# Designing a nanobody against a TOBE domain-containing protein

Target, a TOBE domain-containing protein from Alteromonadales (possibly just one domain of it): FMGNYNVLSAPQAAQLLGLEIQGKLAIRPESIYVRESGREYAPHISKPTPAIIKNHQLLGNVIRYQVQVKGCEIAVDLLNRSSERLLQPGSKLELLFNLNELQQVS

Starting binder, a 119-residue nanobody: QVQLVESGGGLVQAGGSLRLSCAASGYTDGINLEGWYRQAPGKERELVAGISRSGGIKYYADSVKGRFTISRDNAKNTVYLQMNSLKPEDTAVYYCAAIVKGPPDTYYWGQGTQVTVSS

Co-folded model of the target and the binder:
Amino acid sequence: FMGNYNVLSAPQAAQLLGLEIQGKLAIRPESIYVRESGREYAPHISKPTPAIIKNHQLLGNVIRYQVQVKGCEIAVDLLNRSSERLLQPGSKLELLFNLNELQQVS
Amino acid sequence: QVQLVESGGGLVQAGGSLRLSCAASGYTDGINLEGWYRQAPGKERELVAGISRSGGIKYYADSVKGRFTISRDNAKNTVYLQMNSLKPEDTAVYYCAAIVKGPPDTYYWGQGTQVTVSS
């Protein structure tokens, strides 16, 4: 189950998202938004949280970035568009989490 | 189609308590997430507390942590917001919301209930 998900302990979920959970929290890397200028987000999308790129992995049509955010390391998947540059280590961005896509795991 | 009916709002002195209720009816099996939002005059609507269908994931805004508790009674299809240690800053219209997971995600809103906290 861990291969395609970020799995957070209860303390990590509290620190990252302000959540109170039973068990552990799973978040798909593709469900996480990187904030886009001028875009409005639905009410169930979290507020933007500052984050820093640590590294990346090319997975074909997807780039999996490892991102440092509020003391957690989180995988974020973005489409691999040939017209766009890779985000370099140290790049600053803001993440938004889709609260309607969160899963509880034990 | 989900209908939400809120109750429990009112006027209370600072330091007091209120309990809001949100009864859901209709297609309640499709609900993935429920929550309470609030909107004070001149401010944007903000998420105050949320709860997953199982009750195993709860969210609280920083401004209410430790004072507000969200819970659910699945037999009654009702979500509660227990509001303790109320402050004048908590004054707002409180809206219950239910989200049916998409695509697309669909929101259902209650009509709102006024909470007024006097100093």

Residues are numbered sequentially along each chain, without an antibody numbering scheme. All structures and outcomes here came from computational prediction, with nothing measured in a lab.

The site spanned the target's strand residues Leu19 to Ile21 and neighbouring Gln22, its Pro43–His44 loop, and the stretch from Asn98 to Gln104, which includes a short helix. The binder's CDR2 lay along the strand, CDR1 met the helix, and CDR3 reached both helix and loop.

## Trial 1: Asn32Asp, Ile57Leu, Ile99Ser

The binder's Asn32 (CDR1) hydrogen-bonded to target Asn100. Ile57 (CDR2) packed against target Leu19, Ile21, Leu25, Leu102 and Gln104, and Ile99 (CDR3) against His44 and Asn100.

With these changes, the binder was predicted to grip the target far worse. No reliable pose emerged. Aspartate lacks asparagine's side-chain hydrogen-bond donor and serine offers little packing surface, but no single change could be blamed.

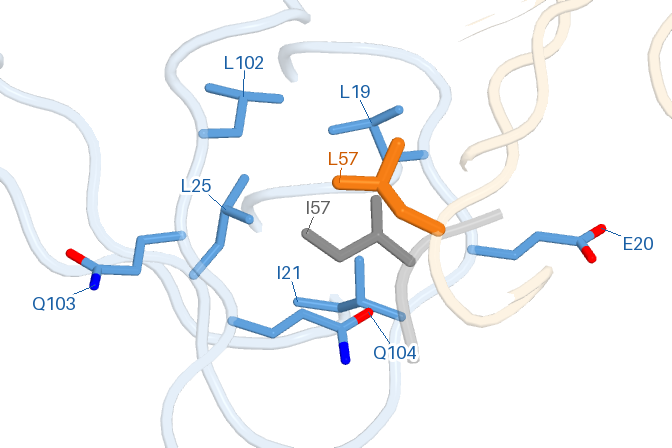
Ile57Leu near target Leu19, Ile21, Leu25 and Leu102, with the old side chain gray, the new one orange and target residues blue. The close-ups each come from a single predicted structure, whose polar contacts are dashed; the text follows the consensus of the predictions, so the two can differ.

## Trial 2: Asn32Ser, Gly56Val, Tyr107Met

Besides Asn32, this trial changed Gly56 (CDR2), whose backbone bonded to that of target Gln22, and Tyr107 (CDR3), which packed against target Pro43 and His44 and hydrogen-bonded to His44.

The takeaway was that predicted binding deteriorated sharply. Ser32 kept one bond to Asn100, Val56 traded the Gln22 bond for packing on Gln104, and Met107 touched only Pro43. Binder Ser54 also lost its bond to Gln104. The losses may have added up.

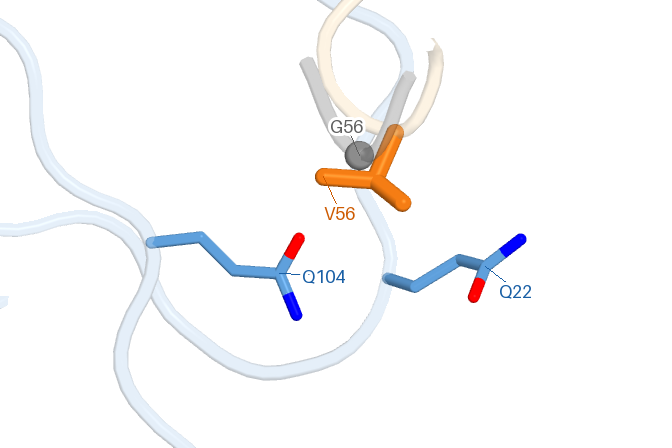
Gly56Val beside target Gln22 and Gln104.

## Trial 3: Tyr107Phe

This change removed only the hydroxyl from the tyrosine lying against the target's Pro43–His44 loop.

The prediction was that binding would be better, and this became the best design so far. Phe107 kept the packing without the hydrogen bonds. Binder Tyr37 gained a bond to the Pro43 backbone, and Asn32 gained packing on Asn100. Dropping the hydroxyl may have let the binder settle more favorably.

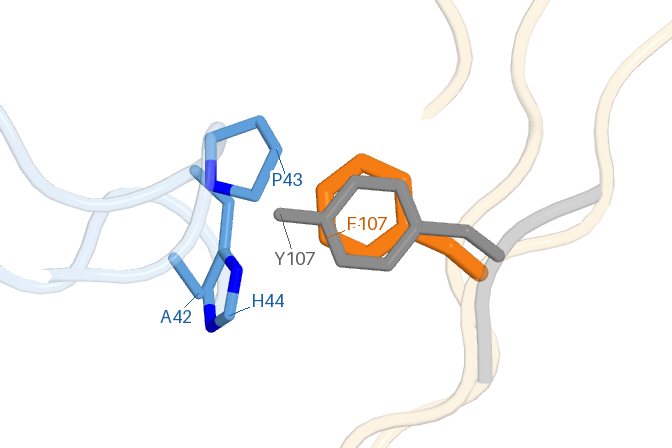
Tyr107Phe beside target Pro43 and His44.

## Trial 4: Gly30Ser, Arg53Lys, Phe107Ala

The binder's Gly30 (CDR1) and Arg53 (CDR2) had no persistent target contacts, while Phe107 rested on Pro43 and His44.

The modelled hold was neither tighter nor looser, and the changes were not kept. None of the new residues touched the target consistently. The ring at 107 therefore seemed dispensable, unless the other changes compensated.

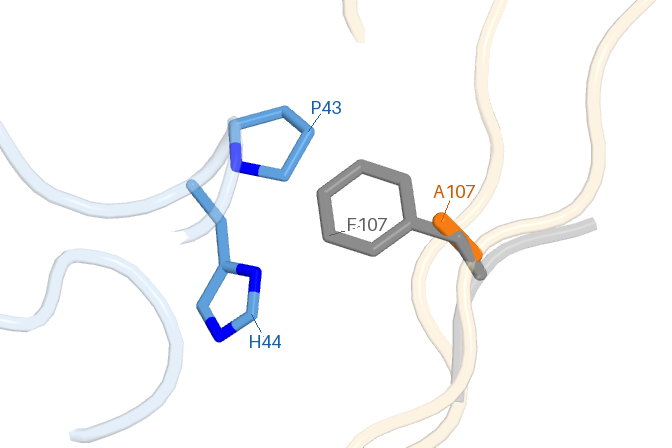
Phe107Ala near target Pro43 and His44.

## Trial 5: Gly56Ala

A methyl group was added to the binder glycine whose backbone paired with target Gln22.

This variant's computed affinity seemed about the same as that of the best design so far, so Gly56 stayed. Ala56 preserved the backbone bond and packed against target Gln104, while binder Ser54 lost its bond to Gln104. Gain and loss may have cancelled.

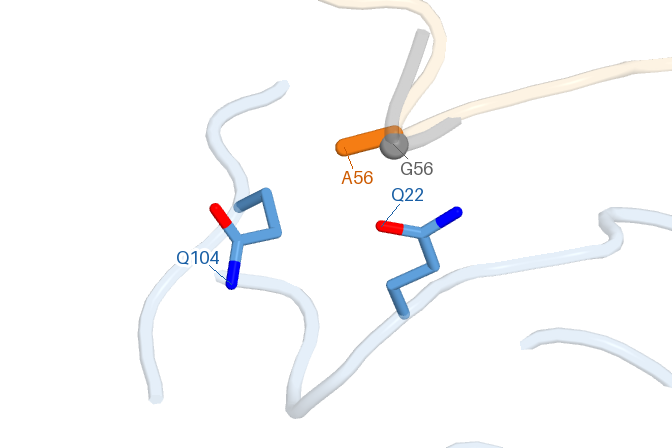
Gly56Ala beside target Gln22 and Gln104.

## Trial 6: Ile99Val, Thr106Ile, Phe107Glu

All three lay in CDR3. Ile99 touched target His44 and Asn100, Thr106 made no lasting contact, and Phe107 covered Pro43 and His44.

This binder was predicted to underperform the best design so far by a wide margin. Val99 lost Asn100, Ile106 made no steady contact, and Glu107 touched Pro43 and hydrogen-bonded to His44. The pose shifted, forming new contacts but weakening CDR1's engagement with the target helix. Shortening 99 or placing a charge at 107 could have been responsible.

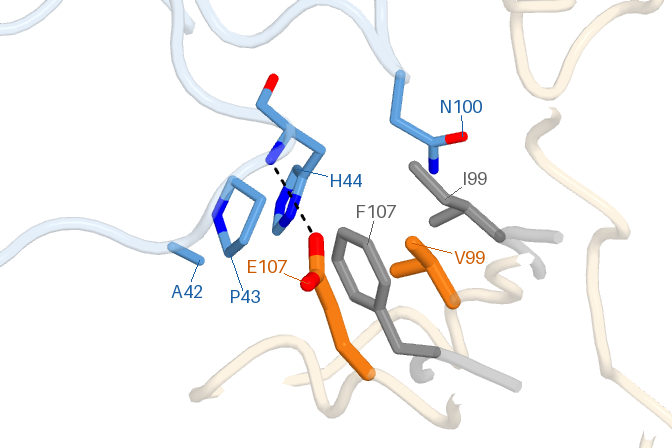
Phe107Glu and Ile99Val near target Pro43, His44 and Asn100.

## Trial 7: Asn32Arg, Gly55Ala, Gly56Pro

The binder's Asn32 bonded to and packed against target Asn100. In CDR2, Gly55 grazed target Gln22 and Gly56 paired with its backbone.

With these changes, the predicted grip was far worse, and no dependable pose was found. Proline lacks a backbone NH and arginine is much longer than asparagine, so either might have disrupted the fit.

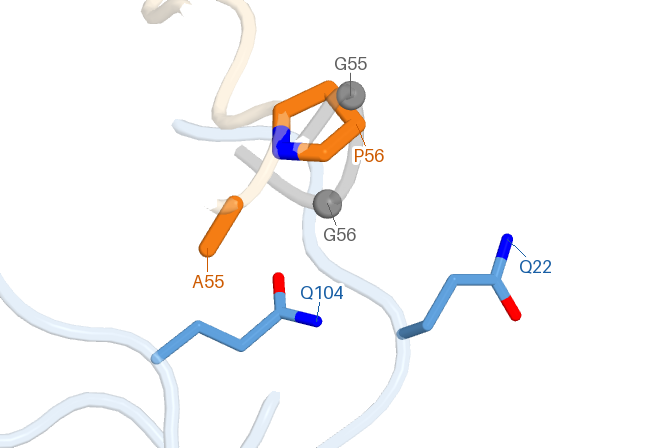
Gly56Pro and Gly55Ala near target Gln22 and Gln104.

## Trial 8: Ser52Asn, Gly56Ala, Phe107Ile

The binder's Ser52 (CDR2) had no steady target contact, Gly56 bonded to Gln22, and Phe107 packed against Pro43 and His44.

Here predicted binding improved, and all three changes were carried forward. Asn52 made no steady contact, Ala56 again added Gln104 packing at the expense of Ser54's bond, and Ile107 touched only Pro43. Framework Lys65 gained contact with target Gly18. Gly56Ala alone had been neutral, and the contacts did not clearly explain the gain.

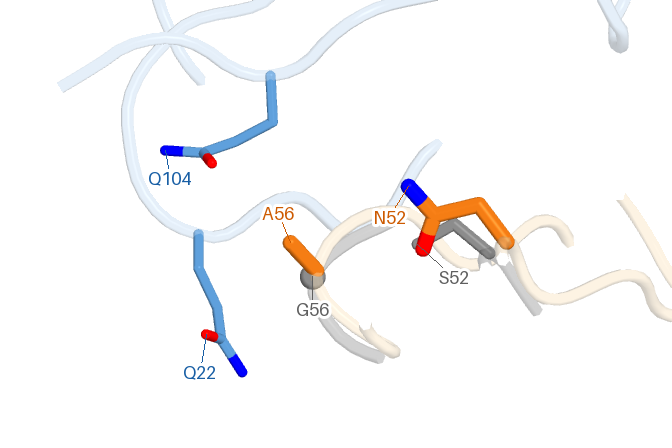
Gly56Ala and Ser52Asn near target Gln22 and Gln104.

## Trial 9: Ile99His

An imidazole ring replaced the branched hydrocarbon that packed against target His44 and Asn100.

Binding was expected to be much poorer. His99 touched only His44. Binder Asp105 lost its contacts with His44, and Leu33 its packing on Asn100, although Ala56 gained contact with Gln22. Isoleucine's shape probably suited this space and supported its neighbours.

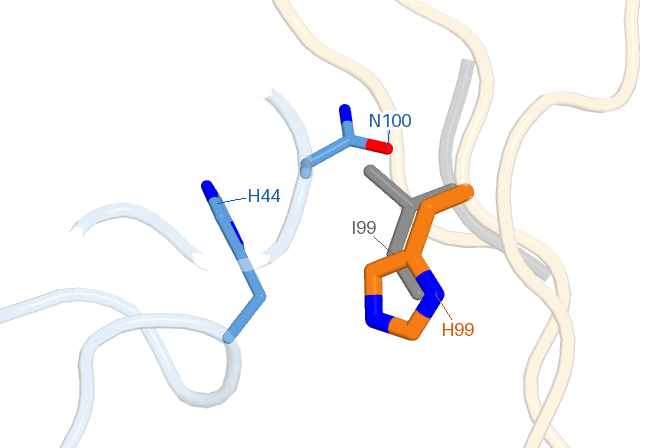
Ile99His beside target His44 and Asn100.

## Trial 10: Ala56Val, Tyr59Phe, Ile99Pro

The binder's Ala56 contacted target Gln22 and Gln104, Tyr59 (CDR2) lay against Leu19, and Ile99 against His44 and Asn100.

The modelled hold became far looser, with no trustworthy pose. Proline at the sensitive position 99 was a plausible cause, though valine at 56 had also featured in an earlier large decline.

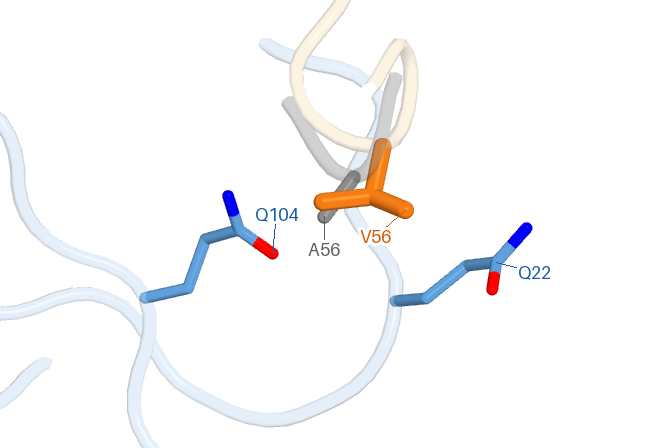
Ala56Val near target Gln22 and Gln104.

## Trial 11: Asn32Asp, Lys101Gln, Asp105Asn

The binder's Asn32 engaged target Asn100. In CDR3, Lys101 formed a salt bridge with target Glu101, while Asp105 hydrogen-bonded to His44, Asn98 and Asn100 despite lying near Glu101's like charge.

Computed affinity appeared much lower than for the best design so far, and no pose could be assigned with confidence. Altering three charges around one helix may have upset its polar contacts.

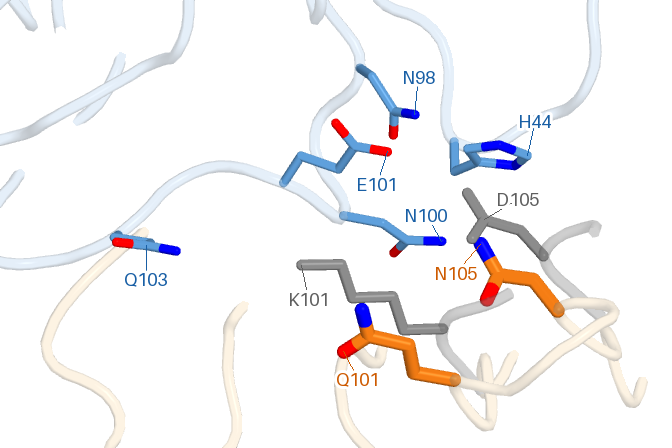
Asp105Asn and Lys101Gln near target His44, Asn98, Asn100 and Glu101.

## Trial 12: Gly55Tyr, Ala56Pro, Ile99Met

The binder's Gly55 brushed target Gln22, Ala56 bonded to its backbone and touched Gln104, and Ile99 met His44 and Asn100.

This binder was predicted to fall short of the best design so far. Tyr55 packed against target Gln103 and Gln104, and Pro56 against Gln22 and Gln104, but the backbone bond disappeared. Met99 lost Asn100, and Asp105 stopped packing against it. The added CDR2 packing apparently could not cover these losses.

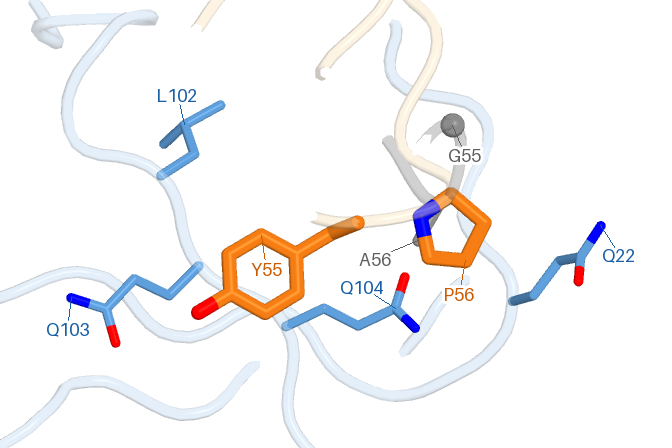
Ala56Pro and Gly55Tyr near target Gln22, Gln103 and Gln104.

## Trial 13: Ile99Pro, Val100Ala, Asp105Glu

In CDR3, Ile99 packed against target His44 and Asn100, Val100 only skimmed Asn100, and Asp105 bonded to His44, Asn98 and Asn100.

With this set, the modelled grip was far worse. Pro99 touched only Asn100, and Ala100 had no steady contact. Glu105 bonded only to His44 and remained near Glu101. Binder Asn32 and Tyr37 each lost a hydrogen bond, and CDR2 gains apparently could not offset the disruption.

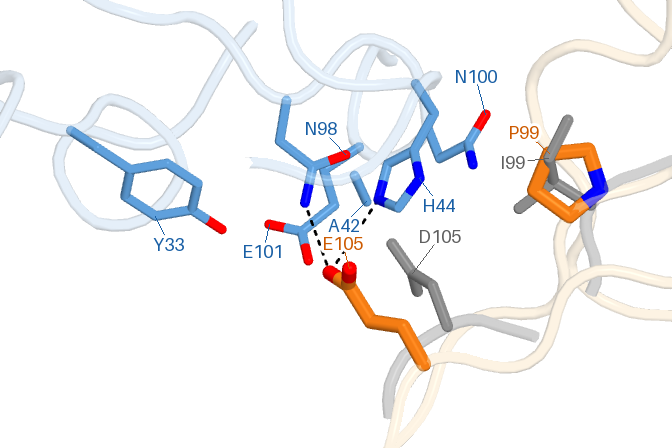
Asp105Glu and Ile99Pro near target His44, Asn98, Asn100 and Glu101.

## Trial 14: Asp105Leu

A hydrophobic side chain replaced the binder carboxylate that linked target His44, Asn98 and Asn100 and sat near Glu101.

Predicted binding deteriorated greatly. Leu105 merely packed against His44. Binder Ile99 lost Asn100, and the Lys101 salt bridge disappeared. Aspartate's hydrogen bonds were probably worth more than any relief from charge repulsion.

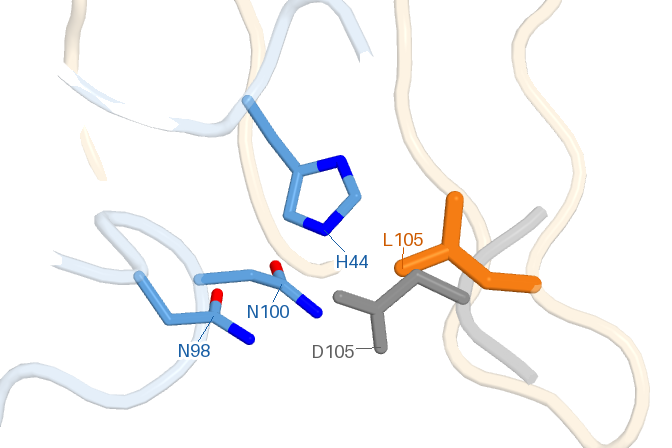
Asp105Leu near target His44, Asn98 and Asn100.

## Trial 15: Tyr59Val

A small branched side chain replaced the binder's aromatic ring on target Leu19.

Binding was expected to be comparable, and the change was not kept. Val59 still reached Leu19, suggesting that modest nonpolar contact sufficed.

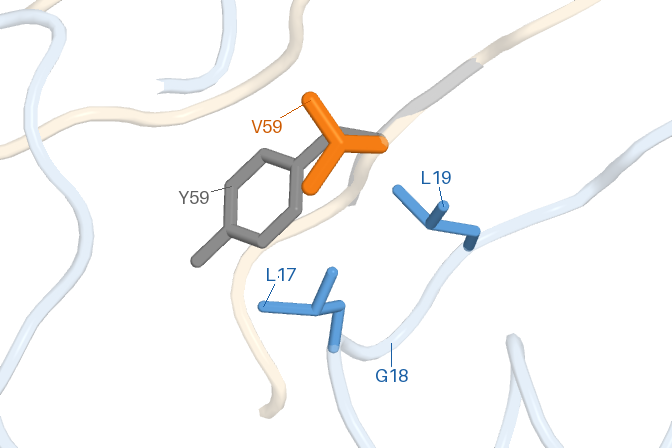
Tyr59Val beside target Leu19.

## Trial 16: Tyr59Met

The same tyrosine on target Leu19 became a flexible methionine.

The computed hold neither tightened nor loosened, so Tyr59 stayed. Met59 touched target Leu99 as well as Leu19. Like valine, it suggested that this position accepted varied hydrophobic shapes.

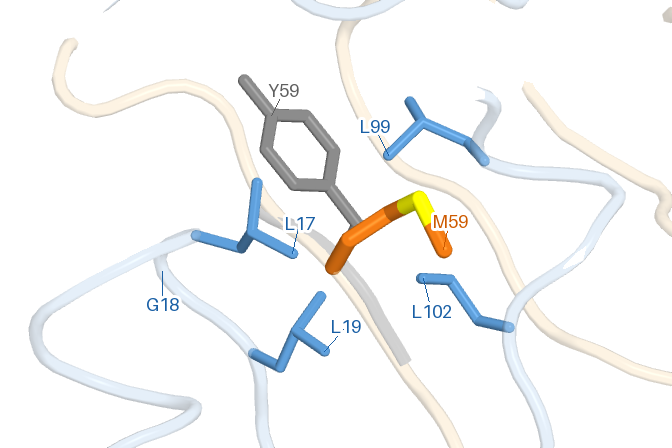
Tyr59Met near target Leu19 and Leu99.

## Trial 17: Lys101Ser

The binder's Lys101, salt-bridged to target Glu101, became short and neutral.

Predicted affinity seemed level with the best design so far, and Lys101 was retained. Ser101 hydrogen-bonded to target Asn100, while Asp105 lost its packing there. The salt bridge may have contributed little, or the new bond may have replaced it.

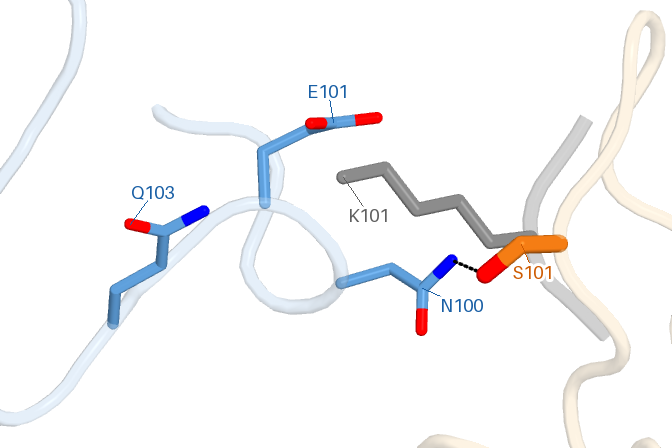
Lys101Ser near target Asn100 and Glu101.

## Trial 18: Ile57Leu

The binder's Ile57 now packed against target Leu19, Ile21, Leu102, Gln103 and Gln104.

The leucine variant was predicted to match the best design so far and was not adopted. Leu57 kept only Ile21 and Leu102, and binder Leu33 lost contact with Asn100. Covering those two hydrophobic residues seemed sufficient. This also pointed toward positions 32 or 99 in trial 1, although the background differed.

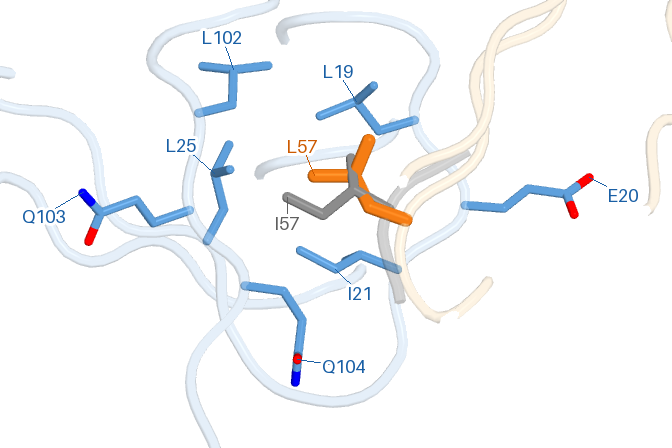
Ile57Leu near target Leu19, Ile21 and Leu102.

## The final design

The overall best came from trial 8 and differed from the start by Ser52Asn, Gly56Ala and Tyr107Ile, the last by way of phenylalanine. It was predicted to bind far better than the starting nanobody, with a confidently modelled interface.

Final sequence: QVQLVESGGGLVQAGGSLRLSCAASGYTDGINLEGWYRQAPGKERELVAGINRSGAIKYYADSVKGRFTISRDNAKNTVYLQMNSLKPEDTAVYYCAAIVKGPPDTIYWGQGTQVTVSS

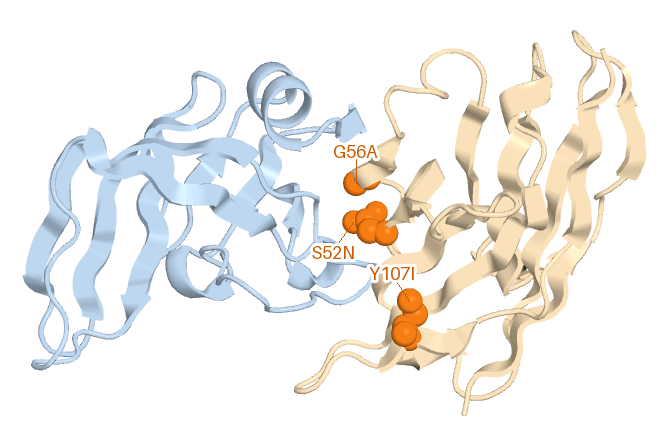
The final complex, with the target pale blue, the binder pale orange and side chains that differ from the start as orange spheres.

## What this target wants from a binder

The predictions favored preserving the contacts around target His44, Asn98 and Asn100. The binder's Asp105 supplied a short hydrogen-bonding carboxylate and Ile99 supplied branched hydrophobic packing, and single changes at either were very costly. Asn32 also looked worth keeping, though it was only changed in combination.

Along the target strand, the predictions favored backbone pairing from binder positions 56 and 58 to Gln22 and Glu20, with glycine or alanine at 56. They accepted isoleucine or leucine at 57, and tyrosine, valine or methionine at 59. At 107, beside target Pro43, nonpolar phenylalanine and isoleucine featured in the improvements, and an aromatic ring seemed unnecessary. The binder's Lys101 salt bridge was replaceable.

The predictions argued against histidine at 99 and leucine at 105. Less certainly, since these came only in combinations, they disfavored other replacements at 32, 99 and 105, valine or proline at 56, and glutamate or methionine at 107.